User: The target is 6-carboxytetrahydropterin synthase from Neisseriales.

Target sequence: MWKEQRFEAAVPFDHAGRYTGHSYLVRLVLTGIMSNHTGWVRDFGEIKARFKPVYAQLDHHPLDRLPAIDATDCAGIARWIAREFAESVPELCRIDLLENPDEGAVLFLPAANG

Starting antibody Fv: VH: QVQLQESGPGLVKPSETLSLTCTVSGFSIVKSKLHWVRQAPGKGLEWLGVIVSPEDTYYNTPFTSRLTISVDTSKNQFSLKLSSVTAADTAVYYCARNGGYGTFHWGQGTLVTVSS VL: EIVLTQSPDFQSVTPKEKVTITCRASQSITSKLHWYQQKPDQSPKLLIKHATTLESGIPSRFSGSGSGTDFTLTINSLEAEDAATYYCQQINEYPITFGQGTKLEIK

Backbone model:
């Protein structure tokens, strides 16, 4: 199962301190199996609510100013999202961060029960 | 292997400008977040600022009027200048780069003493 | 600005004992906190990243816990080499801030 959301953000463009605006698609991919022998899946409303604080740090912000971000390409943004989000949602197994249909990054996460 | 090494004068006179250079080996400083931190003798760690891109810096509030952090990508170095120093600026100065999770990889540190 | 308050400031501890150091943030920082060890005349050394993750090469007697505003560094079965000053660091927002430090001495 998965949840998608778009956000608009800025990244550094040139040596004059200018930024370029980008539209990103973030896709949060979850396993269908939970821990503790229950095997049930989390409510999508809960996942959306837990992602909201992470989304708020991304949307309409210059991303290089996030202290924990290591790089502002799609892979770097995905790693930052994983650090901000994955611990509270152990079902998260993959993050896709796409700038357009042909360009993006895929980050695989360790399984919560592995 | 990535290494950071601070260099500069160990003694600076009051009212003058403290100037330090951090030389980086083992990676390019292009697109790197680079920090300066200091520690007065017997005291805690004090973050001075970061350069996040060649023209984009953040300075800790007490230093906004006196501190300049810059990069020289051709030499793989970044620098600190702190103007109008007093004895209160006596400290070990560390350069650092971001590691994973926004952790710091620290240089060895260099003591700068402000004295007449 | 996020203030980190460590407790205690100083502690004298017998080898083999368990040590607990706390760090309290003035506002929620989720899990965006690191722990460093600093021995005299040395650079800080990363122990725990992201509140709970043990850095590679750090002995398993060190552990971190907490999230939000309250964080704990634990040293199970203290060794003589653990005499040092310990700092928490937040990376939630600029300016980056550190706790005031906790100095551990061995009796």
């Amino acid at each position: 199962m998965w949840k998608e959301q778009r956000f608009e953000a800025a990244v550094p463009f040139d040596h004059a301190g200018r930024y370029t605006g980008h539209s990103y698609l973030v896709r949060l991919v979850l396993t269908g199996i939970m821990s503790n022998h229950t095997g049930w899946v989390r409510d999508f409303g809960e996942i959306k609510a837990r992602f909201k604080p992470v989304y708020a740090q991304l949307d309409h912000h210059p991303l290089d100013r996030l202290p924990a971000i290591d790089a502002t390409d799609c892979a770097g943004i995905a790693r930052w999202i994983a650090r901000e989000f994955a611990e509270s949602v152990p079902e998260l197994c993959r993050i896709d961060l796409l700038e357009n249909p042909d360009e993006g990054a895929v980050l695989f996460l360790p399984a919560a029960n592995g | 292997q990535v290494q950071l090494q601070e260099s500069g004068p160990g003694l600076v006179k009051p009212s003058e400008t403290l100037s330090l250079t951090c030389t980086v080996s083992g990676f390019s400083i292009v697109k790197s977040k680079l920090h300066w931190v200091r520690q007065a003798p017997g005291k805690g760690l004090e973050w001075l600022g970061v350069i996040v891109s060649p023209e984009d810096t953040y300075y800790n509030t007490p230093f906004t009027s006196r501190l300049t952090i810059s990069v020289d990508t051709s030499k793989n170095q970044f620098s600190l200048k702190l103007s109008s120093v007093t004895a209160a600026d006596t400290a070990v100065y560390y350069c650092a780069r971001n590691g994973g999770y926004g952790t710091f990889h620290w240089g060895q540190g260099t003591l700068v003493t402000v004295s007449s | 600005e996020i203030v980190l308050t460590q407790s205690p400031d100083f502690q004298s501890v017998t080898p083999k004992e368990k040590v607990t150091i706390t760090c309290r943030a003035s506002q929620s920082i989720t899990s965006k906190l690191h722990w460093y060890q600093q021995k005299p005349d040395q650079s800080p050394k990363l122990l725990i990243k992201h509140a709970t993750t043990l850095e590679s090469g750090i002995p398993s007697r060190f552990s971190g816990s907490g999230s939000g505003t309250d964080f704990t560094l634990t040293i199970n079965s203290l060794e003589a080499e653990d005499a040092a000053t310990y700092y928490c660091q937040q990376i939630n927002e600029y300016p980056i801030t550190f706790g005031q430090g906790t100095k551990l001495e061995i009796k």

Reply: All structures and binding outcomes here are computed predictions, with no experiments behind them.

User: Numbering sequentially along each chain, with H: and L: for the antibody and no prefix for the target, is H:Ser53Glu plus H:Asp56Asn favourable or unfavourable for binding?

Reply: In CDR-H2, H:Ser53 has no stable contact, while H:Asp56 hydrogen-bonds to Tyr19 and forms a salt bridge with Arg65, but lies near Asp64. The pair is predicted to be favourable and becomes the parent sequence. H:Asn56 hydrogen-bonds to Tyr19 and Asp64, while H:Glu53 finds no lasting partner. Relief of charge repulsion may explain the gain, though neither substitution is isolated.

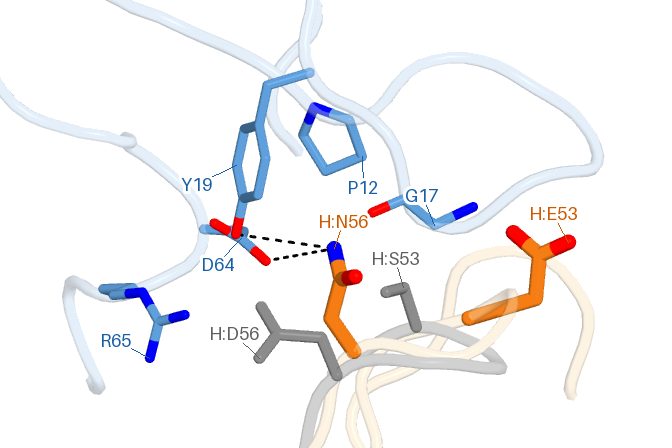
H:Asp56Asn and H:Ser53Glu near Tyr19, Asp64 and Arg65, with old side chains gray, new ones orange and target residues blue. In every panel, a dashed line is a polar contact in that particular model; the description keeps to bonds found in a majority of the models.

User: I'm thinking about H:Pro54Leu. Is it worth it?

Reply: The proline rests against His15, and no real change in binding is expected, so it stays. Leucine keeps that contact, which may be why, and H:Glu53 adds a hydrogen bond to Thr72 without evident benefit.

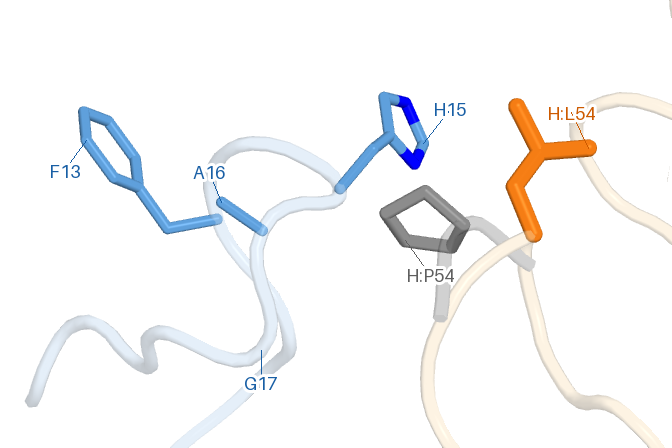
H:Pro54Leu beside Phe13, His15 and Gly17.

User: How does H:Gly102Tyr with L:Tyr94Phe alter recognition?

Reply: H:Gly102 in CDR-H3 grazes Pro67, Ala68 and Asp70, and L:Tyr94 in CDR-L3 lies against Arg65 and Pro67. Predicted recognition worsens sharply, leaving no reliable binding mode. Crowding at the glycine site or loss of the light-chain hydroxyl could be responsible.

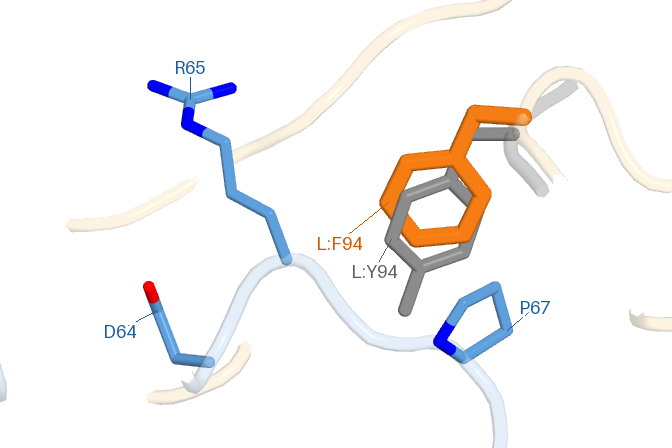
L:Tyr94Phe overlaid on the earlier pose, near Arg65 and Pro67.

User: Characterise the effect of L:Lys32Tyr.

Reply: This CDR-L1 lysine hydrogen-bonds to Gln57 and lies against Glu84, forming a salt bridge. Predicted binding suffers greatly. The mutant cannot be placed with confidence, plausibly because a bulky neutral ring cannot replace the charge pair.

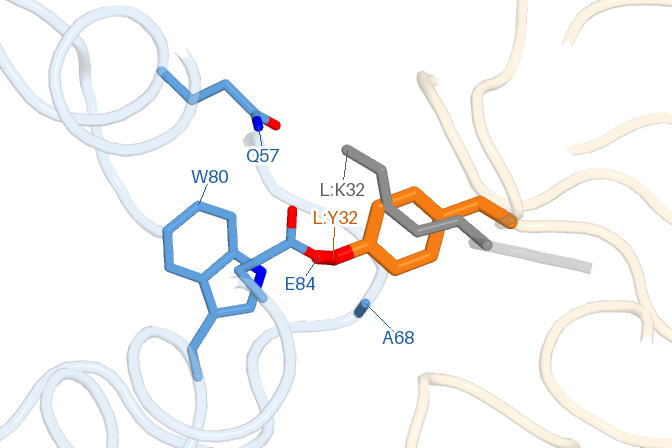
L:Lys32Tyr with Gln57, Trp80 and Glu84.

User: Is H:Pro54Leu plus L:Tyr94Arg favourable or unfavourable?

Reply: The proline contacts His15, and the tyrosine Arg65 and Pro67. The prediction is strongly unfavourable, with no dependable structure. Since H:Pro54Leu alone looks neutral, suspicion falls on L:Tyr94Arg, which removes a ring and may bring positive charge close to Arg65.

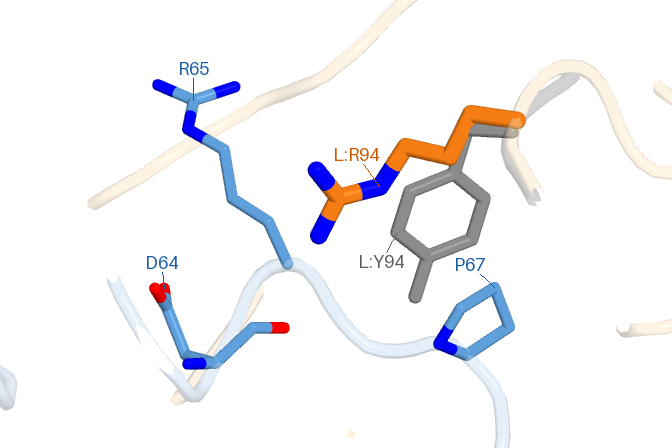
L:Tyr94Arg overlaid on the earlier pose, beside Asp64, Arg65 and Pro67.

User: Would H:Lys33Trp be worth making?

Reply: This CDR-H1 lysine hydrogen-bonds to the backbone of Asp64, Leu66 and Ile69, and also leans on Ile69. Binding is predicted to fall steeply, so probably not. The mutant's placement is uncertain, but tryptophan presumably cannot serve several carbonyls as an ammonium group can.

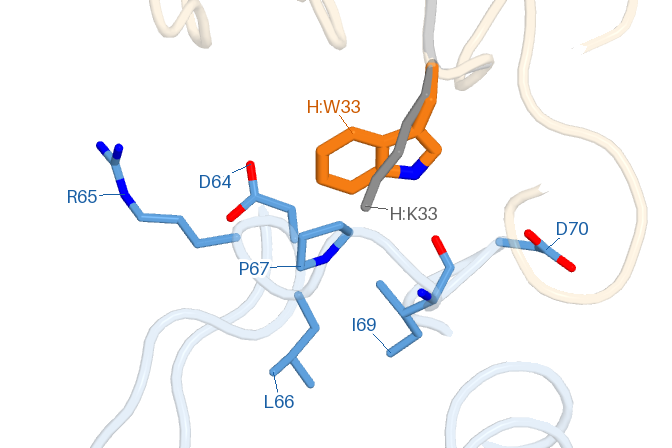
H:Lys33Trp overlaid on the earlier pose, among Asp64, Leu66 and Ile69.

User: What does H:Asn56Met do to recognition?

Reply: The asparagine hydrogen-bonds to Tyr19 and Asp64. Modelled recognition is essentially unchanged, and the parent sequence stands. Methionine nestles against Pro12, Gly17 and Tyr19, while H:Pro54 reaches Asp14. Packing seems to compensate for the lost bonds, and both side chains avoid putting negative charge beside Asp64.

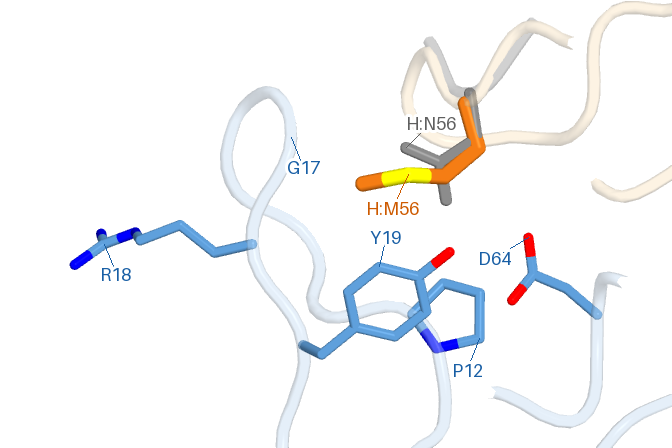
H:Asn56Met with Pro12, Gly17, Tyr19 and Asp64.

User: Describe the effect of H:Pro54Trp with H:Gly102His.

Reply: The proline meets His15, and the glycine skims Pro67, Ala68 and Asp70. Computed binding suffers badly, and no trustworthy arrangement emerges. Both mutants that enlarge H:Gly102 fare poorly, suggesting limited room, but each carries another substitution that could be responsible.

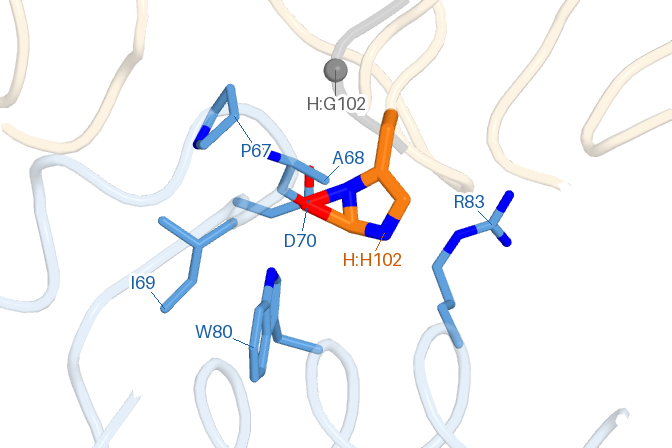
H:Gly102His near Pro67, Ala68, Asp70 and Arg83.

User: State whether L:Lys32His plus L:Tyr94Asp is favourable or unfavourable.

Reply: The lysine engages Gln57 and Glu84, and the tyrosine Arg65 and Pro67. The pair is predicted to be very unfavourable. New contacts cannot be read reliably, but giving up a salt bridge and aromatic packing together is a likely cause.

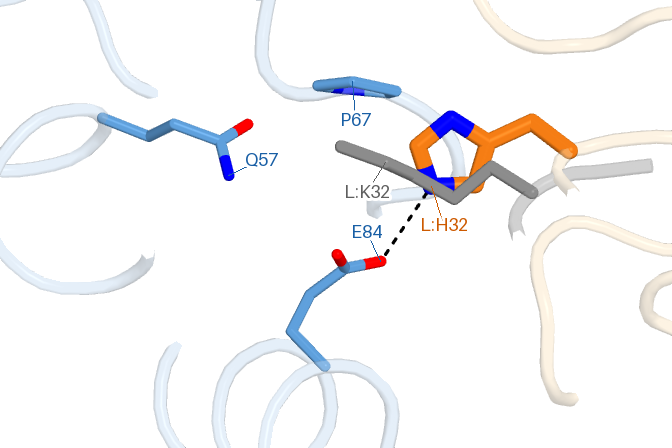
L:Lys32His with Gln57, Pro67 and Glu84.

User: Is L:Lys32Ala worth a try?

Reply: It replaces the same partner of Gln57 and Glu84, and binding is predicted to fall, so probably not. Alanine makes no lasting contact. Hydrogen bonds appear from H:Asn98 to the Pro67 backbone and from L:Thr53 to Glu87, but apparently do not compensate. The loss is milder than with tyrosine, suggesting that bulk adds its own penalty.

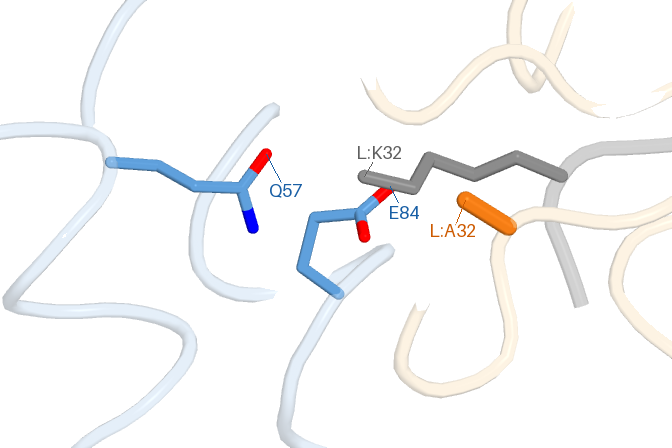
L:Lys32Ala opposite Gln57 and Glu84.

User: How does H:Pro54Ser change recognition?

Reply: The proline sits against His15. Predicted recognition improves, and this mutant becomes the parent sequence. Serine contacts Pro12 and Tyr19, hydrogen-bonds to Tyr19 and Asp64, and uses its backbone to bond with Asp64 and the Gly17 backbone. H:Asn98 also bonds to the Pro67 backbone, although H:Asn56 loses its bond to Asp64 and H:Glu53 approaches that like charge. Serine offers a hydroxyl that proline and leucine lack, which probably enables this network.

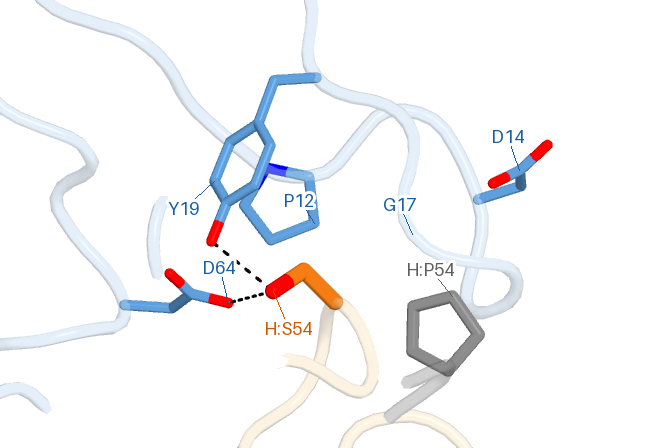
H:Pro54Ser with Pro12, Gly17, Tyr19 and Asp64, the old binder overlaid on the new pose.

User: Characterise H:Lys33Trp in this parent sequence.

Reply: Here the lysine hydrogen-bonds to the Ile69 backbone. Predicted binding again suffers greatly. Tryptophan bonds to the Asp64 backbone and presses against Asp64 and Ile69 through Thr72. H:Glu53 is no longer near Asp64, and H:Ser54 loses its backbone bond to it. The broad packing seems a poor replacement for a charged donor among carbonyls.

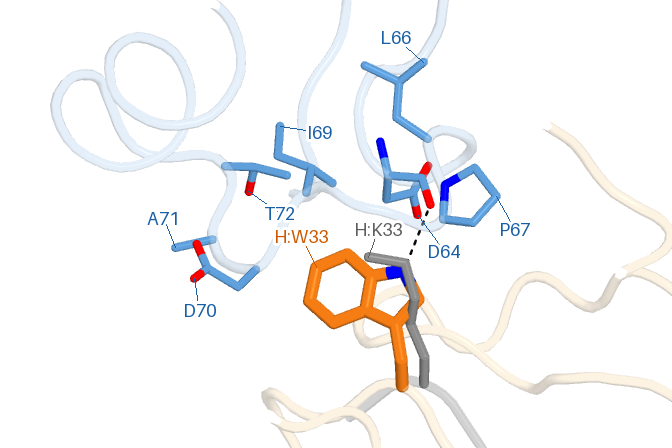
H:Lys33Trp beside Asp64 and Ile69 through Thr72.

User: Is H:Val52Tyr with L:Lys32His favourable or unfavourable?

Reply: The CDR-H2 valine touches Asp64, and the lysine pairs with Glu84. The prediction is unfavourable. Tyrosine contacts Asp64 and hydrogen-bonds to Arg65, histidine hydrogen-bonds to Glu84, and H:Lys33 regains the Asp64 backbone. However, the salt bridge disappears, as do the contacts of H:Asn56 with Tyr19, L:Tyr94 with Arg65 and L:Ile96 with Pro67. Either substitution could account for the decline.

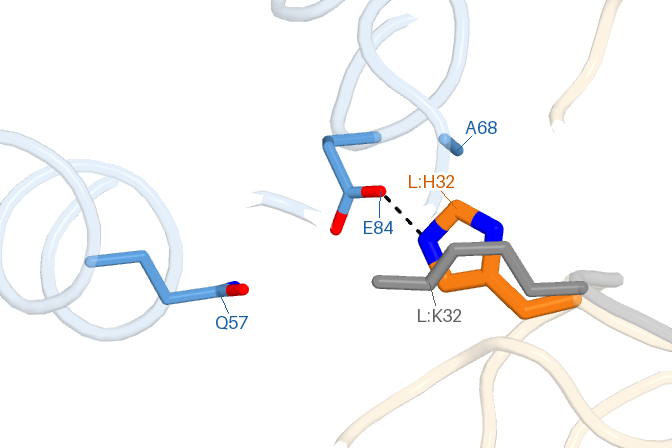
L:Lys32His near Gln57, Ala68 and Glu84.

User: What about L:Ile91Leu? Is it worthwhile?

Reply: This CDR-L3 isoleucine only brushes Pro67 and Ala68. No change in binding is expected, so it is retained. Leucine settles against Pro67 and L:Lys32 reaches Ala68, but these contacts appear to add little.

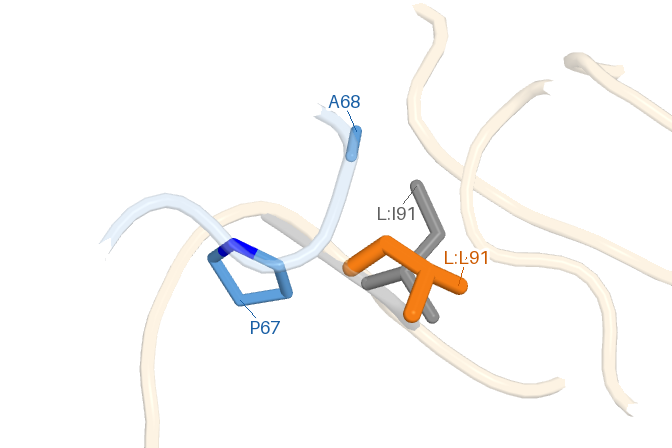
L:Ile91Leu beside Pro67 and Ala68.

User: How does H:Tyr101Asp affect recognition?

Reply: This CDR-H3 tyrosine lies against Arg83, on a target helix, and its backbone hydrogen-bonds to Asp70. Predicted recognition worsens drastically, without a credible docked structure. Although aspartate could in principle pair with arginine, it removes the ring's packing surface and may repel Asp70.

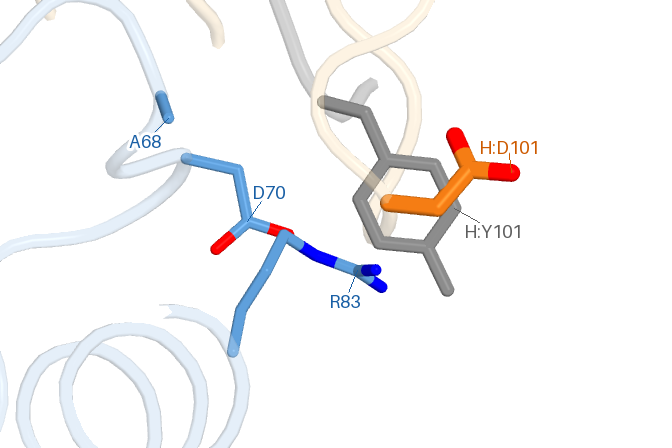
H:Tyr101Asp with Ala68, Asp70 and Arg83.

User: Describe what H:Glu55Gly does to binding.

Reply: This CDR-H2 glutamate has only a glancing contact with His15. Predicted binding improves, and the substitution joins the parent sequence. Glycine hardly touches His15 either, but the H:Glu53 backbone now bonds to it and H:Lys33 regains the Asp64 backbone, while L:Tyr94 leaves Arg65. The benefit is probably indirect, through a more accommodating turn or less negative charge.

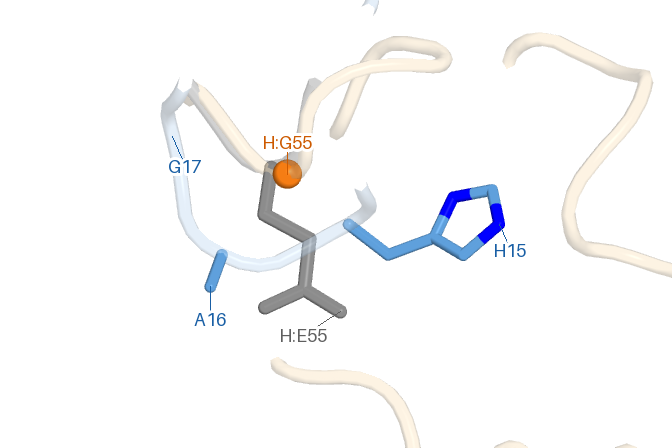
H:Glu55Gly near His15, Ala16 and Gly17.

User: Is H:Tyr101Asp combined with L:Ile91Leu favourable or unfavourable?

Reply: The tyrosine engages Arg83 and Asp70, while the isoleucine skims Pro67 and Ala68. The pair is predicted to be unfavourable. Aspartate scarcely reaches Arg83 and loses the Asp70 bond, leucine remains peripheral, and H:Lys33 gains contact with Pro67. Given the single mutants, losing the tyrosine is the likelier cause.

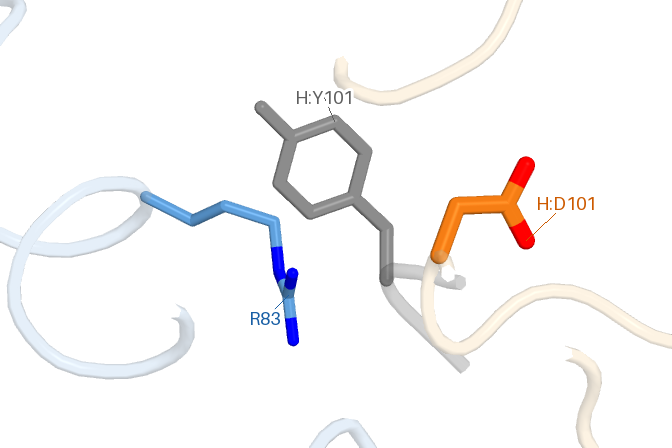
H:Tyr101Asp beside Arg83, the old binder overlaid on the new pose.

User: Would H:Glu53Ser with H:Tyr101Gly be worth it?

Reply: The glutamate now rests on Pro12 and, despite their like charges, Asp64, with a backbone bond to His15. The tyrosine still meets Arg83 and Asp70. Binding is predicted to fall, so probably not. Both backbone bonds survive while the side-chain packing vanishes, suggesting that this packing matters, though the two contributions cannot be separated.

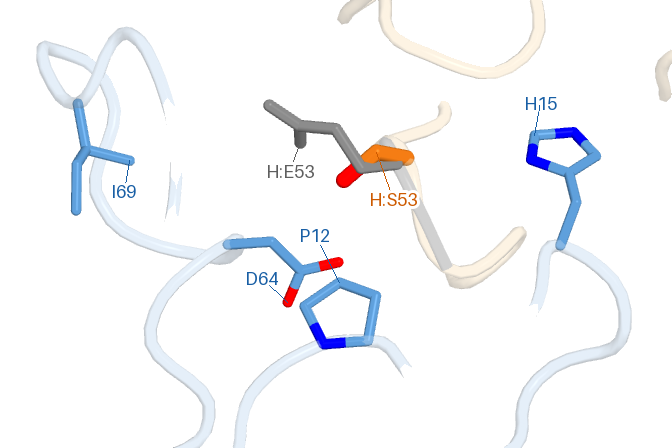
H:Glu53Ser with Pro12, His15 and Asp64.

User: Which design is best overall, and what does this target want?

Reply: The best carries H:Ser53Glu, H:Pro54Ser, H:Glu55Gly and H:Asp56Asn. It is predicted to bind far better than the start, with a confidently modelled interface.

Its sequence: VH: QVQLQESGPGLVKPSETLSLTCTVSGFSIVKSKLHWVRQAPGKGLEWLGVIVESGNTYYNTPFTSRLTISVDTSKNQFSLKLSSVTAADTAVYYCARNGGYGTFHWGQGTLVTVSS VL: EIVLTQSPDFQSVTPKEKVTITCRASQSITSKLHWYQQKPDQSPKLLIKHATTLESGIPSRFSGSGSGTDFTLTINSLEAEDAATYYCQQINEYPITFGQGTKLEIK

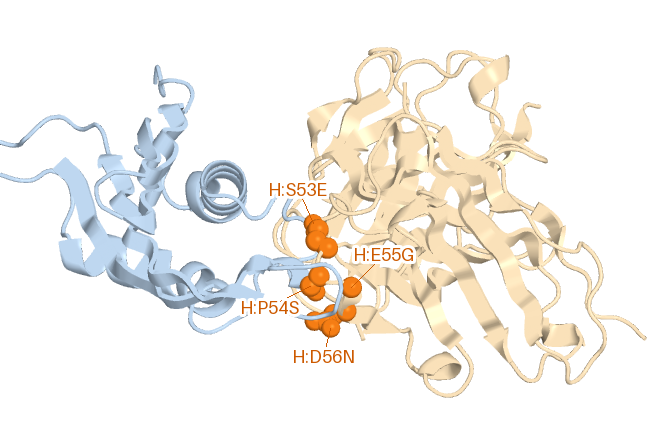
The whole final complex, with the target pale blue, the binder pale orange and side chains that differ from the start as orange spheres.

The predictions favour two lysines: H:Lys33 donating hydrogen bonds to the backbone of Asp64, Leu66 and Ile69, and L:Lys32 pairing with Glu84. They also favour aromatic packing by H:Tyr101 against Arg83 and, less certainly, by L:Tyr94 against Pro67, which L:Ile96 and H:Asn98 also contact.

In CDR-H2, they favour a small hydrogen-bonding side chain at H:54 for Tyr19 and Asp64, glycine at H:55, and probably an uncharged residue at H:56. H:Glu53 adds packing, though its own contribution is unresolved.

They argue against replacing either lysine with a ring or stripping the ring from H:Tyr101 and, on the evidence of double mutants only, against enlarging H:Gly102 or putting a charge at L:94.